Editing an antibody Fv against riboflavin kinase

The target is riboflavin kinase from Devosia riboflavina.

Target sequence: MGIRLSGCVIHGDKRGRKLGFPTANLSIAPGVELPPDGVYSCIVWLPGQTTHHGATASVGNNPTFDDVKERRVEIYIHDFDGTLYGHELNICLLTRLRDMRRFSGLDDLTGQTERDVAQSRAMLAHHALTGLLP

Starting Fv, with each chain numbered sequentially: VH: QVQLVQSGAEVKKPGASVKVSCKASGYTFTDYYMNWMRQAPGQGLEWMGWIYPDEGGTTYADKFQGRVTFTLDTSISTAYMELSRLRSDDTAVYYCARDYDYEGYFDYWGQGTLVTVSS VL: DVVMTQSPLSLPVTLGQPASISCRSSQSLLHRYGKTYLHWYLQKPGQSPQLLIYLGSNRASGVPDRFSGSGSGTDFTLKISRVEAEDVGVYYCMQALQWPYTFGQGTKLEIK

Modelled complex:
């Protein structure tokens, strides 16, 4: 049932917040093997919650950064605009939507983010995810 | 109150590397992108890329990809730009400038660092 | 890359008279959410550039209201209603919608 990960939110990308897609970066424990780089449809549980939120995640380098030294897990939680900094999240990566890619500019980034989120929402609406637990 | 203070002028030979520093003060260093620009003598401005201090992520203009490296030391609020395999056409004044986000309006600039590349 | 073309490249102006600088981009600078990513900078002699106008028409902090920016799409104008001696320098437009960011060639404003 997808790939389970957990981690603490260490910061968010200012870019995403300004575009209406505030994101959380997860600190993943050393030695945990990450799935292939890409953008994923996923679900997430906040601490102490048994109901999940839909989300869109990227695994790998942030495509607006050329530094490939450290891979990251960055998550936009659908329909959620609360504070996540310092919280531990449990996530399940479900469907890999696309490869990571570079963007030609802000409009390209915005458009792709909209499409990713729309595709993620569609995949989540198609799946019967009721009753999944962290 | 906000200041970006760059390291002093450098003279280099072709094939060498140069590392320019940009020390920030008067604001929360990790809240702003740091951009690097250059300006050849008598010429216009050219964007080289950015680094985001909070995440450490970098973006380089394609022209400089493979030759430029941006780094930082957040403990002293300082960004660095290193350009390698220097050529005579790299002679320029190099500027750092902050940007609250990726919108590219640079409200504060460093004083500039002249790098001269000559044989 | 987006090409930014300024005109004129040299602009001699009499003190107290208006000045106008044109900037054209090879692509629209209008973002899908309605912001226009065109900025103007002034580089006074011997100084670093300073921000004048951001997002097409917003004056930066401390910039006198005799400076105004206008335009949309691919055609933009910086106007100075009455030129003062302190306005001497090189004016650059810059686009920040596409990466890499690109600057116009500059317009050198001089008092004649």

All structures and outcomes below are computed by a structural model, so treat them as plausible predictions that no experiment has checked.

Mutant 1. If you make heavy-chain E55N and light-chain W99H in this binder, predicted binding goes down sharply. In CDR-L3, W99 lies against the target's T64, F103, S104 and G105. Histidine keeps the backbone hydrogen bond to S104 and adds a bond to the F103 backbone, but loses the packing against T64 and F103. In CDR-H2, N55 gives up target N25 and R72 for a backbone hydrogen bond to N62, and the whole pose shifts. Either edit could be responsible. The starting design remains the incumbent.

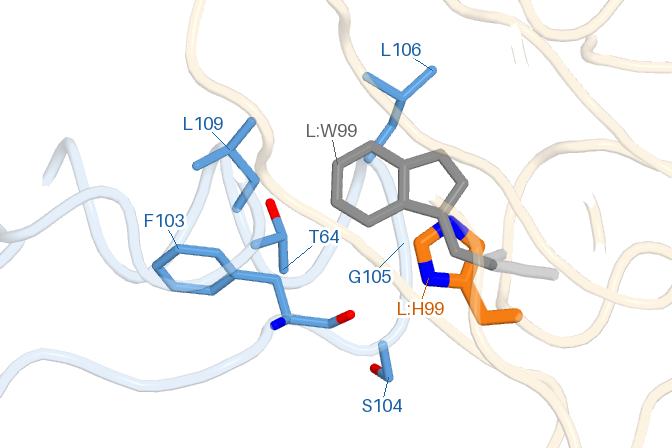
Light-chain W99H near target T64, F103 and S104, with the old side chain gray, the new one orange and target residues blue. In every panel, a dashed line is a polar contact in that particular model; the text goes by what most predictions agree on, which may be fewer bonds.

Mutant 2. Applied to this binder, heavy-chain D62Q, D99E and Y100G are predicted to be beneficial for binding. The framework edit D62Q removes a salt bridge to target R102. In CDR-H3, the longer E99 just reaches target R15, while G100 loses the tyrosine's glancing contact with K14. These contacts do not explain the gain, and no edit can be credited alone. All three go into the new incumbent.

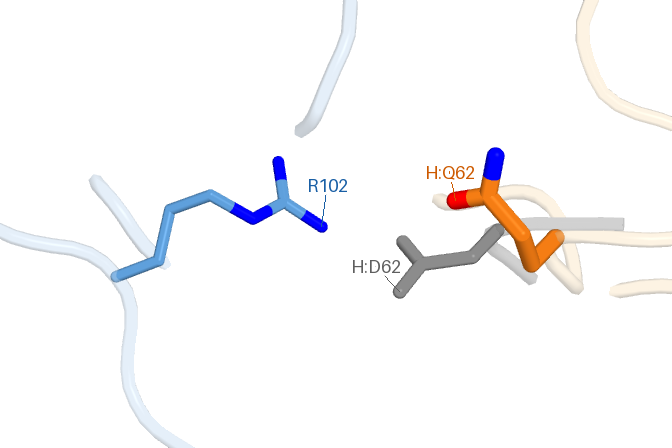
Heavy-chain D62Q beside target R102.

Mutant 3. With heavy-chain N35H and Y52H, the binder likely ranks slightly below the incumbent. Position 35 in CDR-H1 makes no lasting target contact with either side chain. In CDR-H2, Y52 rests against target D13 and F65, whereas the smaller histidine keeps only F65. Nearby, heavy-chain E55 trades its salt bridge with target R72 for a backbone hydrogen bond. The small cost cannot be assigned to either edit, and both are dropped.

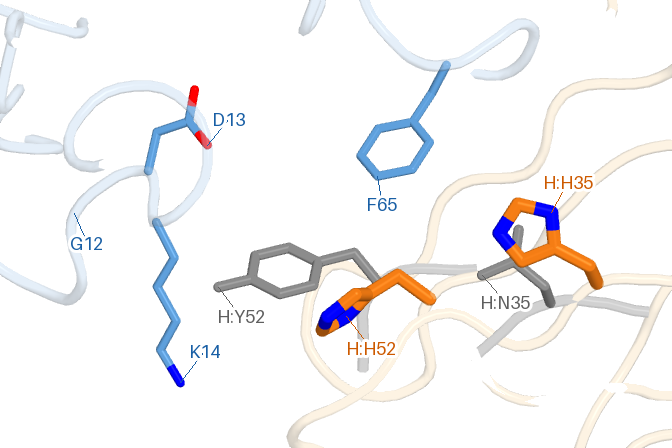
Heavy-chain Y52H and N35H with target G12, D13, K14 and F65.

Mutant 4. The expected consequence of heavy-chain D31E, Y52H and Q62D is preserved binding. In CDR-H1, E31 keeps the negative charge but loses the salt bridge to target K14, a reminder that ion pairs depend on geometry too. H52 now lies against target G12, D13 and F65, and the restored D62 finds no stable partner. Gains and losses may cancel, and the incumbent stays.

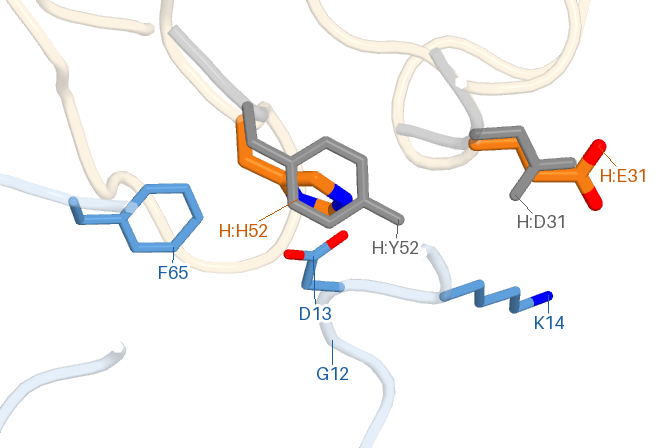
Heavy-chain Y52H and D31E with target G12, D13, K14 and F65.

Mutant 5. As for heavy-chain Y52H, Q62D and G100D, the modelled binder ends up binding about as well as before. D100 forms a salt bridge with target K18, but heavy-chain D101 and E103 lose theirs, so the extra acid seems only to take over an already paired lysine. H52 merely grazes target K14, and D62 again has no partner. Nothing is carried forward.

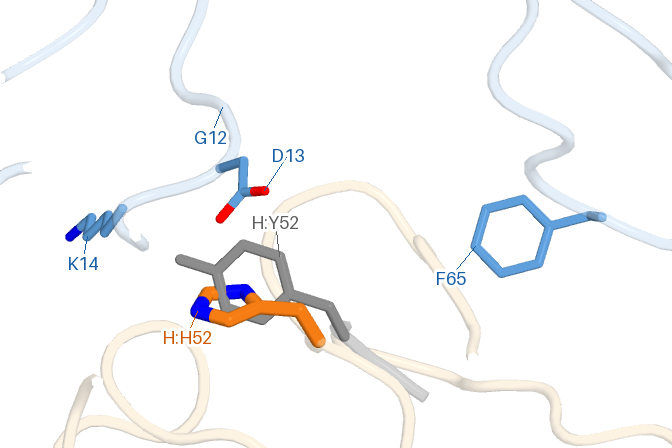
Heavy-chain Y52H with target G12, D13, K14 and F65.

Mutant 6. If you make heavy-chain Y52N, G56S and Q62D, predicted binding goes up slightly. Here D62 recovers the salt bridge to target R102. Neither N52 nor S56 holds a target contact, so the tyrosine's packing against D13 and F65 appears dispensable. The recovered bridge may help, although mutant 2 improves while losing it and these edits are not separated. This becomes the incumbent.

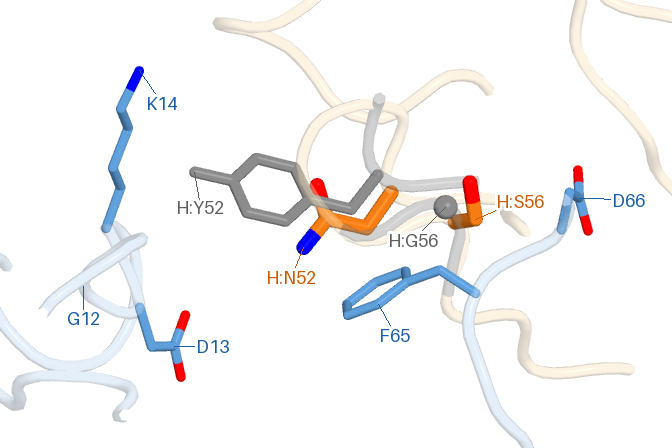
Heavy-chain Y52N and G56S with target D13, K14, F65 and D66.

Mutant 7. Applied to the incumbent, heavy-chain P53A and S56G are predicted to be neutral for binding. Both edits should loosen the CDR-H2 backbone. Position 53 stays clear of the target and G56 only brushes target F65, which fits the lack of effect. The incumbent is unchanged.

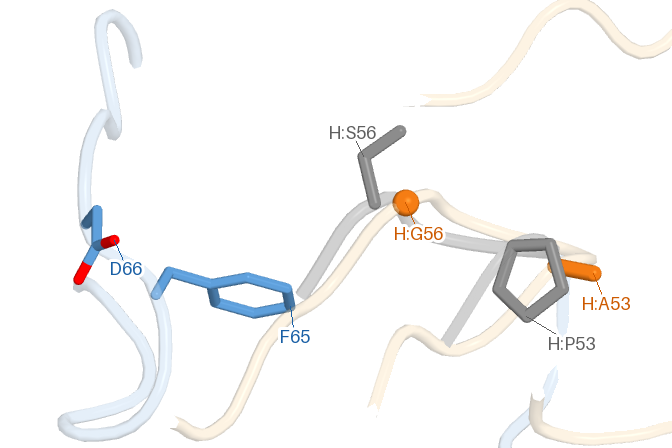
Heavy-chain S56G and P53A near target F65 and D66.

Mutant 8. With heavy-chain S56G and light-chain A96T and Q98Y, the binder likely ranks alongside the incumbent. In CDR-L3, Q98 only skims target S104 and G105, while the broader tyrosine settles against S104. Light-chain W99 also gains contact with target L106, but heavy-chain D54 loses its hydrogen bond to target H11. Neither G56 nor T96 engages the target. The added packing brings no net gain, and the edits are set aside.

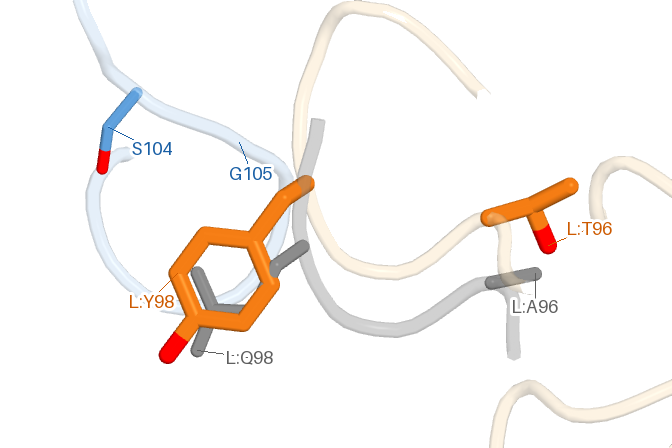
Light-chain Q98Y and A96T with target S104 and G105.

Mutant 9. The computed consequence of heavy-chain T30D is essentially unchanged binding. Threonine and aspartate alike sit at the edge of CDR-H1's reach to target K14, and the new charge forms no salt bridge. Heavy-chain T58 gains hydrogen bonds to the backbone of target D66 and D67, while heavy-chain D54 loses its bond to H11. The incumbent stays.

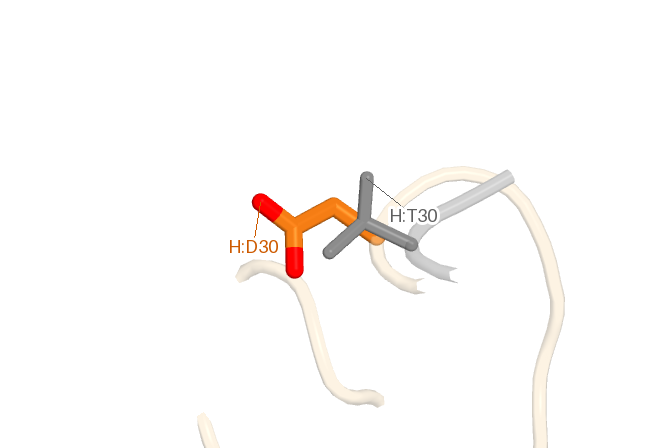
Heavy-chain T30D, with no target residue close enough to draw.

Mutant 10. As for heavy-chain T30D and S56G with light-chain Q98Y, the binder is predicted to end up binding better. Y98 again rests against target S104, and neighboring light-chain W99 adds contacts with target L106 and L109. D30 and G56 make no lasting contact. Fuller hydrophobic packing around the tryptophan is a plausible reason, but each edit has already appeared in a neutral mutant, so the credit belongs to the combination. It becomes the incumbent.

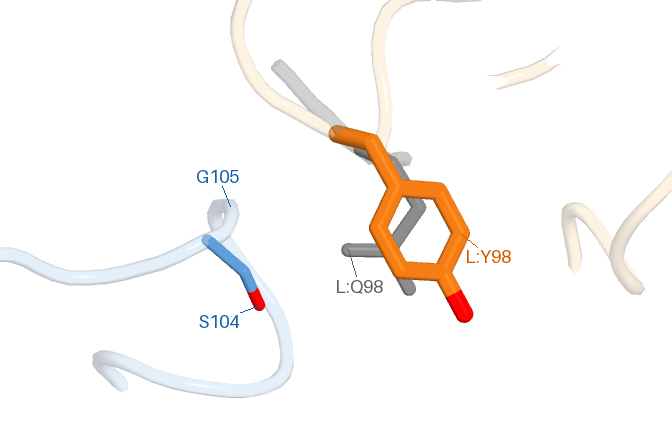
Light-chain Q98Y beside target S104 and G105.

Mutant 11. If you make light-chain W99H alone, predicted binding goes down a long way. The tryptophan spans target R15, F103, S104, G105, L106 and L109. Histidine retains only S104 and G105, including the backbone hydrogen bond to S104. Its smaller, more polar ring apparently cannot cover this largely hydrophobic patch. Because the edit is isolated here, it could also account for much of the loss in mutant 1. The incumbent keeps W99.

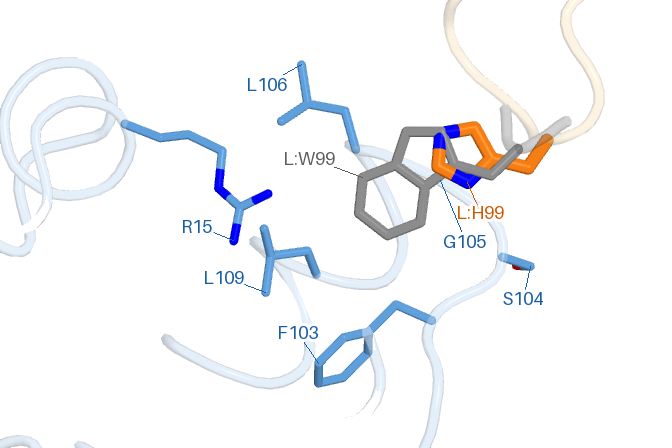
Light-chain W99H with target R15, F103, S104, G105, L106 and L109.

Mutant 12. Applied to the incumbent, heavy-chain D30T and light-chain G34D are predicted to be strongly detrimental to binding. T30 only grazes target K14, and D34 in CDR-L1 has no stable contact, so direct interactions explain little. However, light-chain R32 loses its hydrogen bond to the target D107 backbone, and light-chain Y98 loses its packing against S104. Replacing glycine may strain the loop, or the new acid may be unwelcome in a loop facing target D107 and E114. Both ideas are inferences, since G34D is not tested alone. Neither edit is kept.

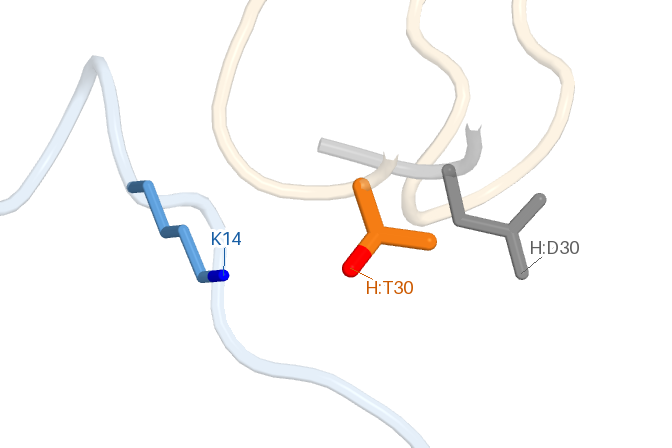
Heavy-chain D30T near target K14.

Mutant 13. With heavy-chain D30T, G56S and G104Q, the binder likely ranks level with the incumbent. In CDR-H3, Q104 reaches target R15 where glycine makes no contact, but light-chain W99 loses R15, so one contact seems to replace another. S56 lightly touches target N62 and R72, and T30 stays clear. That D30T is tolerated here points toward light-chain G34D as the main problem in mutant 12. The incumbent stands.

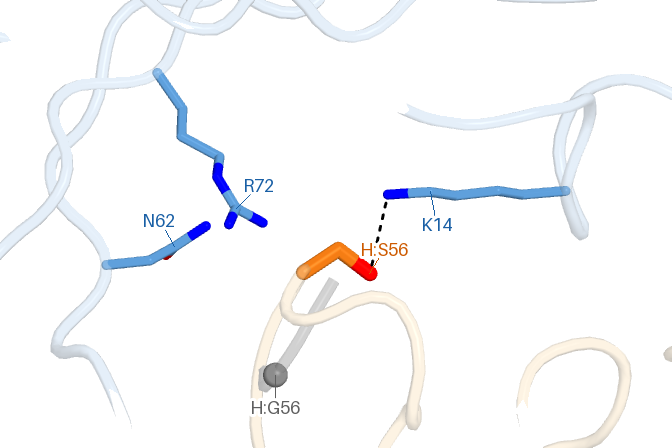
Heavy-chain G56S with target K14, N62 and R72, the old binder overlaid on the new pose.

Mutant 14. The predicted consequence of heavy-chain D30T, Q65E and G104L is weakened binding. L104 gains contact with target L106, while T30 and the framework residue E65 remain off the interface. Heavy-chain E99 gains a salt bridge to target R15, yet light-chain Y98 and W99 lose their packing against S104 and R15 respectively. The branched leucine may disturb the light chain's fit more than glutamine does, though Q65E could also contribute. These edits are dropped.

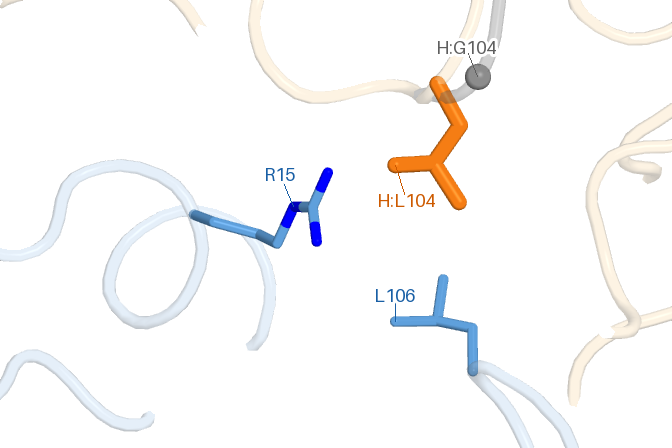
Heavy-chain G104L with target R15 and L106.

The best design overall is mutant 10, which is predicted to bind far better than the start. It carries heavy-chain T30D, Y52N, D99E and Y100G, plus light-chain Q98Y. Heavy-chain positions 56 and 62 are back to their original residues.

Final sequence: VH: QVQLVQSGAEVKKPGASVKVSCKASGYTFDDYYMNWMRQAPGQGLEWMGWINPDEGGTTYADKFQGRVTFTLDTSISTAYMELSRLRSDDTAVYYCAREGDYEGYFDYWGQGTLVTVSS VL: DVVMTQSPLSLPVTLGQPASISCRSSQSLLHRYGKTYLHWYLQKPGQSPQLLIYLGSNRASGVPDRFSGSGSGTDFTLKISRVEAEDVGVYYCMQALYWPYTFGQGTKLEIK

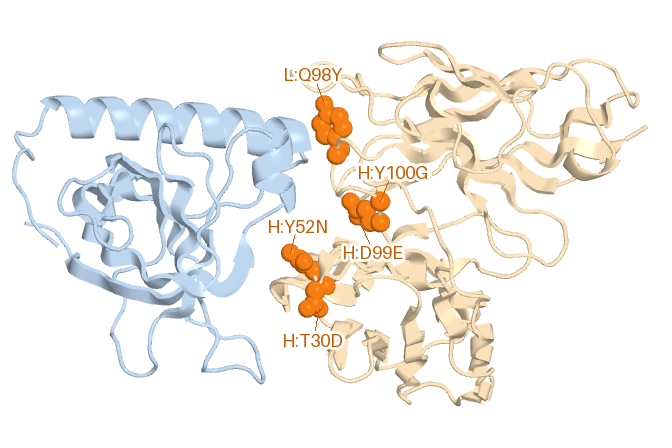
The final complex, with the target pale blue, the binder pale orange and side chains that differ from the start as orange spheres.

For this target, the predictions most clearly favor tryptophan at light-chain 99, covering target F103, L106 and L109 while its backbone bonds to S104. Tyrosine at light-chain 98 suits the adjoining surface, though it is favored only in combination. Light-chain H31, Y37 and L97 also contact target L106, while light-chain R32 pairs its positive charge with D107 and E114, and light-chain Y33 hydrogen bonds to E114. Those positions are never edited, so their importance is inferred from contacts alone.

On the heavy chain, the favored design sets acids against the target's basic residues: D31 with K14, E55 with R72, D62 with R102 and E103 with K18. Individual bridges appear expendable, and an extra acid near K18 brings no evident gain. Heavy-chain Y102 lies against target K14 and R15, while heavy-chain 52 and 100 do not need aromatic rings.

The predictions argue against shrinking light-chain W99 to histidine and, less certainly, against aspartate at light-chain 34 or leucine at heavy-chain 104. They favor keeping the light chain's fit along target F103 to E114 intact over adding contacts elsewhere.